Binding Aeropyrum Cas2 with an antibody Fv

The target is the CRISPR-associated endoribonuclease Cas2 from Aeropyrum. Its binding site spans two helical stretches and an adjoining loop, and mixes charged side chains with hydrophobic ones.

Target sequence: MALRVVVVYDISDDGVRLRVARTLESWGLYRIQRSAFVGRMQRARMRDLARLLEGMIDPGTDTVHIIPLPSHEWERTLVLGTPWGERRVASAALLQG

Starting antibody Fv: VH: EVQLVESGGGLVQPGGSLRLSCSASGFPFSKYNMHWVRQVPGKGLVWISFTNADGDEKAYADSVRGRFIISRDNAKNTLYLEMNNLRGEDTAVYYCARFARGFSDWGQGTLVTVSS VL: DIQLTQSPDSLAVSLGERATINCKSSQSLYESSADINYLNWYQQRPGQPPRLLIHWADTRASGVPDRFSGSGFGTDFTLTITSLQAEDVAIYYCQQSYTLPYTFGQGTKLEIK

The predicted pose of the binder on its target:
């Protein structure tokens, strides 16, 4: 069963932060805020992602939350303001910030 | 300033037991996976054991599995290695190491000598 | 288990010259999801614990001089020391953190010629 997985992070090292963002993109997630990504993912894959990110971050200075949601709850997300990085996505039903 | 200080090494007879300690300071110990690595004098480095931050996941090299027990006490910022049924080939300097994208911090090591 | 083989076993290099140490892995250390090669390099001076020089094949650890550099991909890795100094006399180890059990190369002894 596929979930929507929201990943939010606070990573102090610029190089590590960039690699984490690129890793999330390569796993099919897309950015919704400066340090937040979302995408579809099986629960087993979510656990694999957690192990991968754990090996990349410094647990004394960095934090990552990997938040599983049922897809129907994600689809009810309220988005206020202009979505991150979009050239003009004028849809209130997509994302929140 | 990350500091790791091993203690508890010494001379022991084959079949004997020792308990090594590693006192940690200068970092939030309870958030890090911790490892033991040993080195026979004049020889290379050999990974021995690991425990995760919570202490509930452990792994061992085949050469020590069933004889060595890694543990940690996060309230005391201390890592332990209980060594049982010691053999001559266990003679080595034992290092405590913190892993963060590599073995970023090492103690000075404590010498264990197993001699008949 | 992943085997790491270093070459040469020892080398002697004149002060100010370049030293090159190779590490070959029995299997790939590359994780494409993160674009990371899980190969680290350590320096061990006589009577001291190891010191991390390079992680992820090419990233210098904090406090490591610029004359140390790492490169490589997959199964083949290189540590390069330029402008060799007297304090660089040590044994150098590669180490993989791709999968447990973590393993080390046999070491390369660097001496001044």
């Amino acid at each position: 069963m596929a979930l929507r997985v929201v990943v939010v992070y606070d990573i102090s090292d610029d190089g590590v932060r960039l690699r984490v963002a690129r890793t999330l993109e390569s796993w099919g997630l897309y950015r919704i805020q400066r340090s937040a990504f979302v995408g579809r993912m099986q629960r087993a894959r979510m656990r694999d992602l957690a192990r991968l990110l754990e090996g990349m971050i410094d647990p004394g200075t960095d934090t990552v939350h990997i938040i599983p949601l049922p897809s129907h709850e994600w689809e009810r997300t309220l988005v206020l303001g202009t979505p991150w990085g979009e050239r003009r996505v004028a849809s209130a039903a997509l994302l929140q910030g | 300033e990350v500091q790791l200080v091993e203690s508890g090494g010494g001379l022991v007879q084959p079949g004997g037991s020792l308990r090594l300690s590693c006192s940690a300071s200068g970092f939030p110990f309870s958030k890090y996976n911790m490892h033991w690595v040993r080195q026979v004098p004049g020889k290379g480095l050999v990974w021995i054991s690991f425990t995760n931050a919570d202490g509930d996941e452990k792994a061992y090299a085949d050469s020590v599995r069933g004889r060595f027990i890694i543990s940690r006490d996060n309230a005391k910022n201390t890592l332990y290695l209980e060594m049982n049924n010691l053999r001559g080939e266990d003679t080595a300097v034992y290092y405590c190491a913190r892993f963060a994208r590599g073995f970023s911090d090492w103690g000075q090591g404590t010498l264990v000598t197993v001699s008949s | 288990d992943i085997q790491l083989t270093q070459s040469p076993d020892s080398l002697a290099v004149s002060l100010g010259e370049r030293a090159t140490i190779n590490c070959k892995s029995s299997q790939s250390l590359y994780e494409s999801s993160a674009d990371i090669n899980y190969l680290n390099w350590y320096q061990q001076r006589p009577g001291q614990p190891p010191r991390l020089l390079i992680h992820w094949a090419d990233t210098r650890a904090s406090g490591v001089p610029d004359r140390f550099s790492g490169s490589g991909f997959g199964t083949d890795f290189t540590l390069t020391i330029t402008s060799l100094q007297a304090e660089d006399v040590a044994i150098y180890y590669c180490q993989q953190s791709y999968t447990l059990p973590y393993t080390f190369g046999q070491g390369t002894k660097l001496e001044i010629k």

All structures and outcomes here are computed rather than measured, and real binding may differ. Numbering is sequential along each chain. Antibody residues are labelled heavy or light, and unlabelled residues belong to Cas2. At the start, heavy CDR-H1 meets the loop at D58, P59 and G60, heavy R101 and light W56 rest against V16 and M56, and light CDR-L1 runs along the helix bearing R19 and T23.

1. The first edit is heavy A100K in CDR-H3, where alanine has no lasting contact with Cas2. It is predicted to improve binding and enters the working design. The lysine lies against D58 and forms a salt bridge with it, although heavy R101 and light S33 give up some contacts. A long, positive side chain probably suits the reach to this acidic loop.

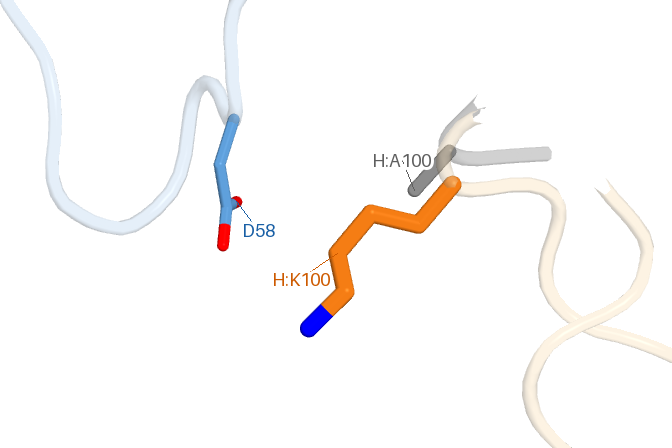
Heavy A100K beside D58, with the old side chain gray, the new one orange and target residues blue. Only one of the repeated predictions is pictured each time, with dashes for its possible hydrogen bonds; the discussion ignores those that don't recur across predictions.

2. Heavy K31V and light I36L replace a lysine touching P59 and an isoleucine touching R19 and M56. Predicted binding is essentially unchanged, and neither edit is kept. Valine still meets P59, suggesting that this contact needs no charge, while leucine retains only R19.

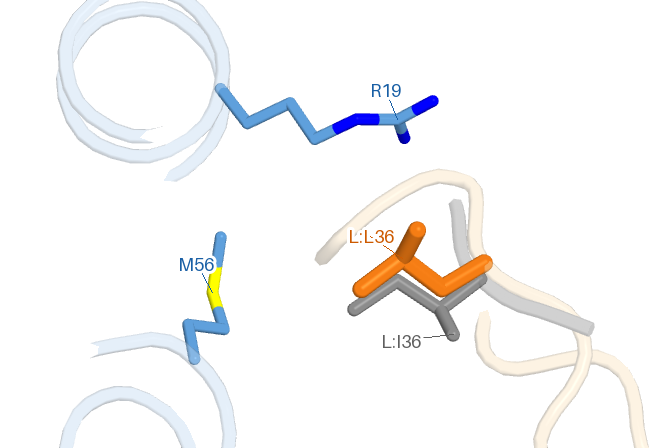
Light I36L with R19 and M56.

3. Heavy K31V and light I36L return together with light S33G, which removes a CDR-L1 side chain resting on W27. This combination comes out ahead in the prediction and becomes the working design. The glycine only grazes R19, R22, T23 and S26, but elsewhere heavy N33 gains a hydrogen bond to E54, heavy F50 meets R51, and heavy E57 forms a salt bridge with R51. Comparison with step 2 points to the glycine, whose small size or flexibility may let the Fv settle differently.

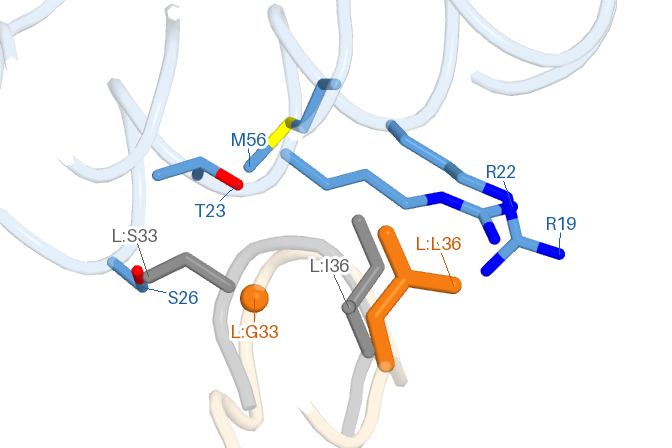
Light S33G and I36L near R19, R22, T23, S26 and M56, with the earlier binder superimposed on the new pose.

4. Light G33D and light L36H alter that glycine and the leucine lying against R19. The pair is predicted to weaken binding greatly and is dropped. No reliable pose emerges, so new contacts cannot be described. Crowding of the helix by aspartate, or a poor match between histidine and R19, could be responsible.

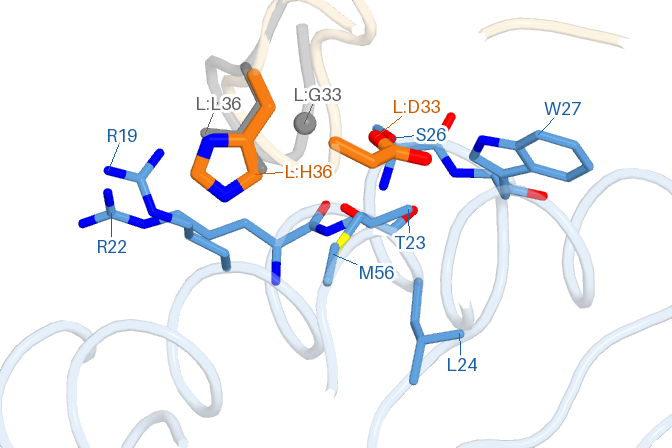
Light G33D and L36H superimposed on the earlier pose, near R19, T23, S26, W27 and M56.

5. Light Y38H and light Y98H replace two tyrosines touching L52; the first also meets G55 and hydrogen-bonds to the L52 backbone. The prediction is about level, so the working design stands. Neither histidine keeps a steady contact, and the E54 and R51 contacts from step 3 disappear. Gains elsewhere, at D58, V16 and W27, may compensate.

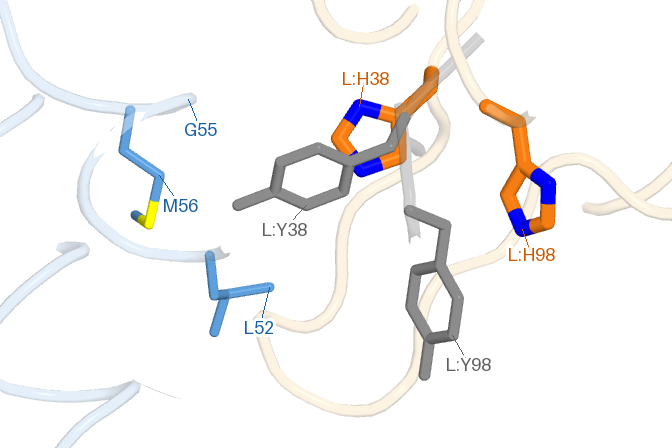
Light Y38H and Y98H with L52, G55 and M56.

6. Heavy V31K restores lysine beside P59, and light G33N replaces the glycine skimming the helix. The variant is a much poorer predicted binder and is set aside. Lysine keeps P59, asparagine leans on W27 as serine did, and the E54 and R51 contacts from step 3 are lost. Since heavy position 31 seemed indifferent in step 2, losing glycine is the likelier cause.

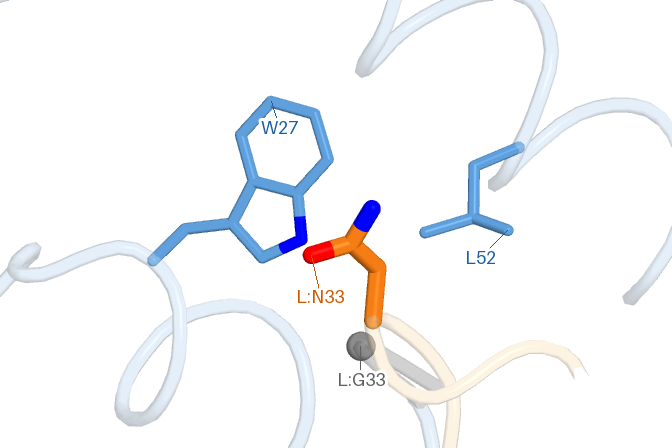
Light G33N near W27 and L52, with the earlier binder superimposed on the new pose.

7. Heavy F50L exchanges the CDR-H2 ring that lies against R51 for leucine. This is predicted to impair binding, and phenylalanine stays. Leucine finds no stable partner, the salt bridge from heavy E57 to R51 goes, and CDR-H3 loses packing against G55 and M56. The broad aromatic face may help hold the arginine in place.

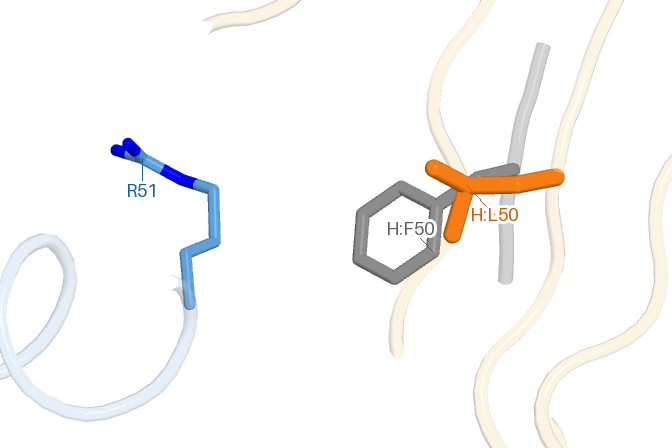
Heavy F50L beside R51.

8. Heavy E57T removes the carboxylate paired with R51, while light G33Y puts a large ring where glycine brushes the helix. The variant falls far behind in the prediction and is discarded. Its pose is too uncertain to read, and either the lost charge or the added bulk could explain the result.

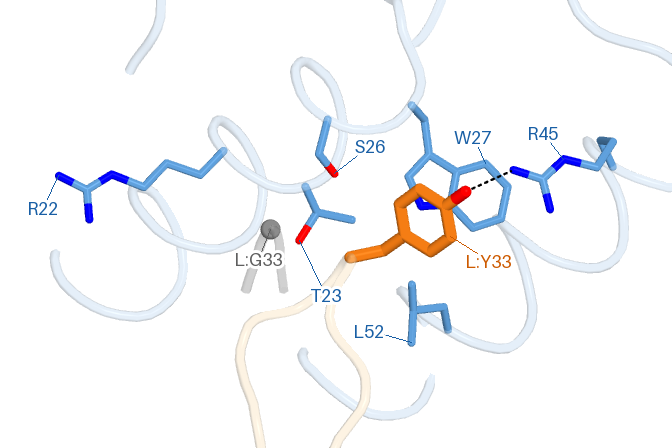
Light G33Y among R22, T23, S26, W27, R45 and L52.

9. Heavy E57D and light L100Y change two partners of R51, the salt-bridging glutamate and a CDR-L3 leucine. Together they are predicted to strengthen binding, and both are carried forward. Aspartate keeps the salt bridge and also touches R47, while tyrosine lies against R51; some contacts at L52, G55 and M56 lapse. A short acid and a flat ring plausibly suit these arginines, though their contributions cannot be separated.

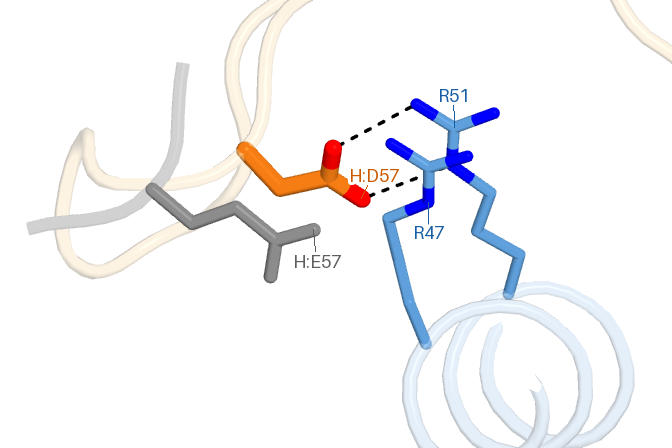
Heavy E57D with R47 and R51.

10. Heavy S104D changes a CDR-H3 serine with no lasting target contact, and light E31I changes a glutamate resting on L52. The result is a better predicted binder and the new working design. Isoleucine stays on L52, arguably a better match for that hydrophobic neighbour, while aspartate has no steady partner. Heavy R101 now lies against M56 and D58, and heavy K100 trades its salt bridge for contact with P59. Either edit may contribute.

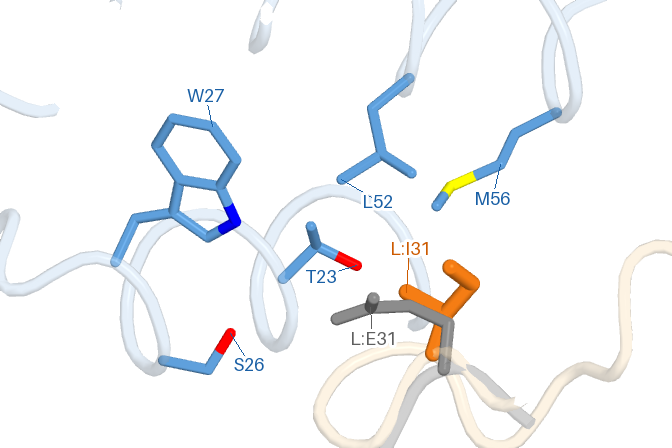
Light E31I among T23, S26, W27, L52 and M56.

11. Heavy Y32I replaces the tyrosine that covers P59 and G60 and hydrogen-bonds to the G60 backbone. This edit alone is predicted to impair binding severely, so tyrosine remains. The variant has no dependable pose. Isoleucine presumably cannot supply the flat surface and hydrogen bond that fit this loop.

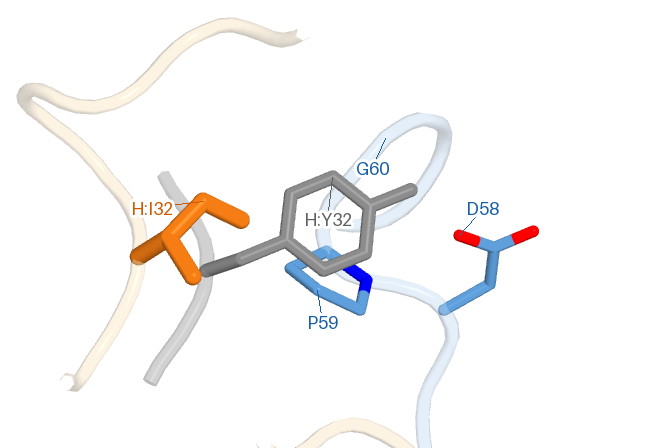
Heavy Y32I beside D58, P59 and G60.

12. Heavy A59V enlarges a residue at the fringe of R51, and light Y100S removes the ring lying against that arginine. The pair comes out far behind in the prediction and is not kept. Both new residues scarcely reach R51, and heavy-chain packing against R47, P59 and M56 is reduced. Losing the ring is a plausible cause, but the valine may share the blame.

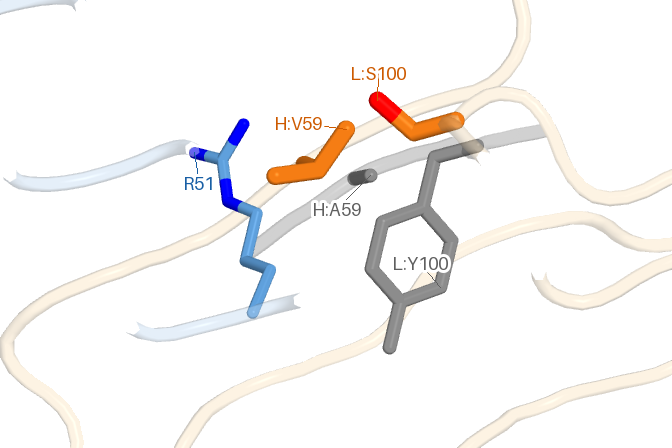
Light Y100S and heavy A59V around R51.

13. Heavy K100G removes the lysine touching P59, and light Y100F takes the hydroxyl from the ring on R51. Binding is predicted to weaken sharply, leaving the working design as it is. Phenylalanine still meets R51, whereas glycine only brushes E54 and G55, and heavy R101 loses its packing against M56 and D58. This suggests that the missing lysine matters more.

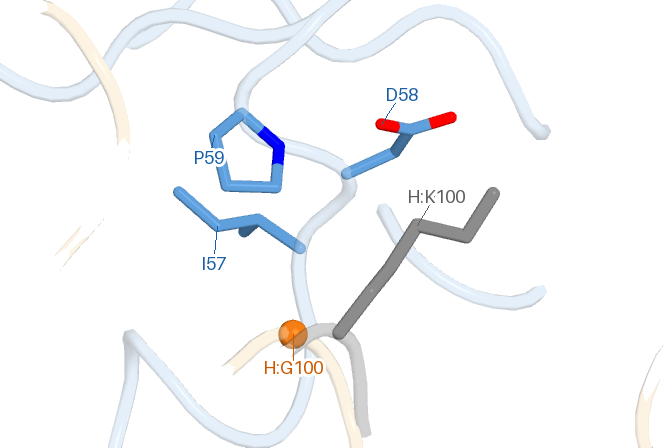
Heavy K100G with I57, D58 and P59.

14. Heavy R101G and light W56N replace two large residues bearing on M56. The arginine also touches D58 and hydrogen-bonds to the M56 backbone, and the CDR-L2 tryptophan bonds to the G55 backbone. A far poorer predicted binder results, and both edits are dropped. The replacements merely skim G55, probably leaving the methionine poorly covered.

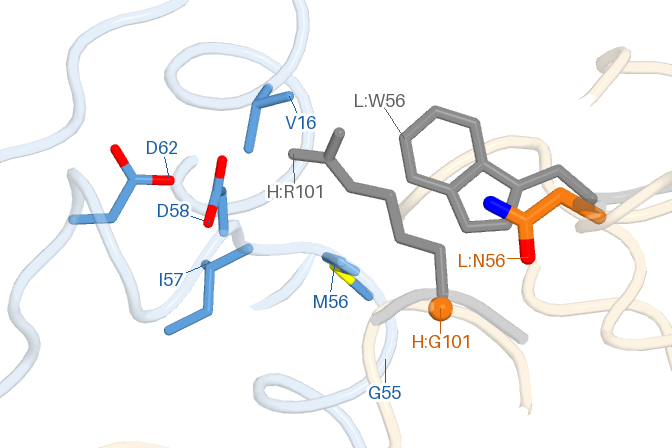
Heavy R101G and light W56N near V16, G55, M56 and D58.

15. Heavy R101K swaps the arginine at M56 and D58 for another positive residue, and light I31R puts a charge where isoleucine meets L52. These edits are predicted to impair binding greatly and are rejected. No trustworthy pose is available. Lysine may be a poor substitute for the flat guanidinium group, or the new arginine may be unwelcome on an already arginine-rich surface.

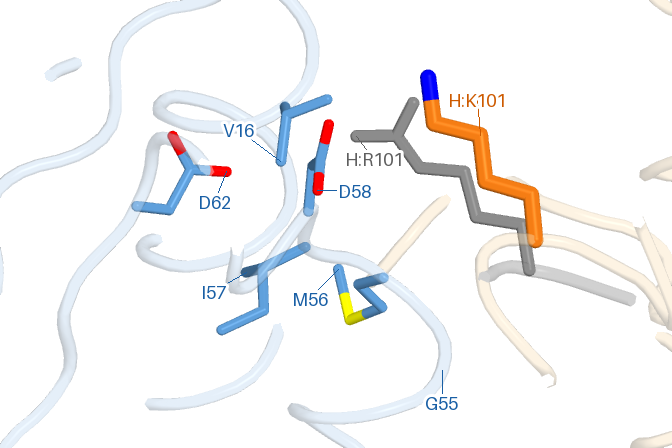
Heavy R101K near V16, G55, M56, D58 and D62.

16. Light Y38F removes the hydroxyl from a tyrosine that, in the working design, touches L52, G55 and M56 and again bonds to the L52 backbone. Predicted binding is about the same, and tyrosine is retained. Phenylalanine keeps the packing, and light L36 gains contact with M56, so the hydrogen bond appears dispensable.

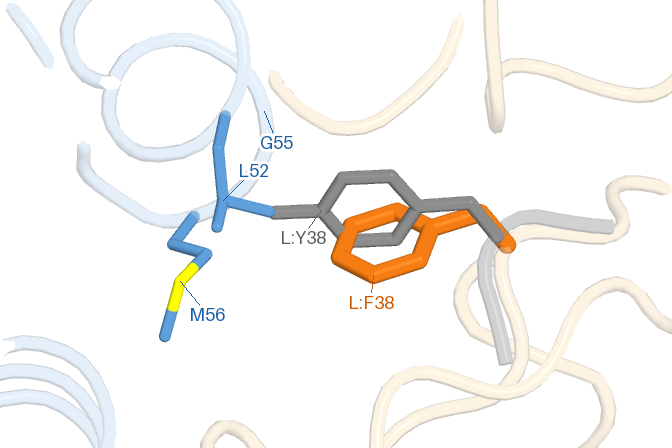
Light Y38F with L52, G55 and M56.

The best design is that of step 10, a far better predicted binder than the start, with a confidently modelled interface. It carries heavy K31V, E57D, A100K and S104D, and light E31I, S33G, I36L and L100Y.

Final sequence: VH: EVQLVESGGGLVQPGGSLRLSCSASGFPFSVYNMHWVRQVPGKGLVWISFTNADGDDKAYADSVRGRFIISRDNAKNTLYLEMNNLRGEDTAVYYCARFKRGFDDWGQGTLVTVSS VL: DIQLTQSPDSLAVSLGERATINCKSSQSLYISGADLNYLNWYQQRPGQPPRLLIHWADTRASGVPDRFSGSGFGTDFTLTITSLQAEDVAIYYCQQSYTYPYTFGQGTKLEIK

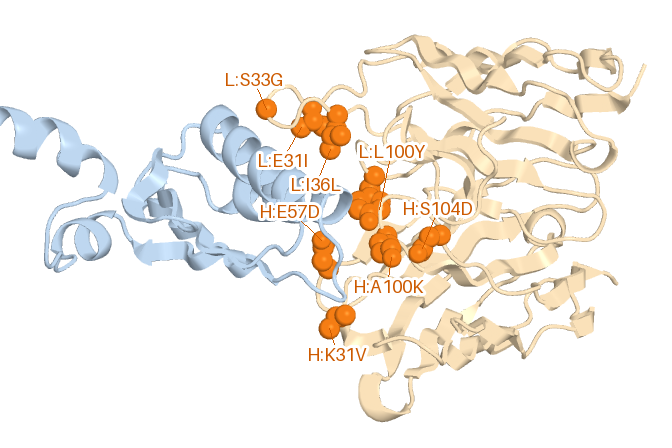
The final complex, with Cas2 pale blue, the Fv pale orange and side chains that differ from the start as orange spheres.

The predictions favor a binder that covers Cas2 from R47 to G60. At the D58 to G60 loop, they favor tyrosine at heavy 32 and the long lysine at heavy 100. Around M56, they favor heavy R101 and light W56, large side chains that combine packing with hydrogen bonds to the target backbone. Near R51, they favor a short acid at heavy 57 together with a ring at light 100, and phenylalanine over leucine at heavy 50. Isoleucine at light 31 appears to suit L52, while heavy 31 and light 38 tolerate some change. The things to avoid are a side chain at light 33, where glycine fares best, and trimming the large residues that meet R51, M56 and the loop, although much of that evidence comes from paired edits.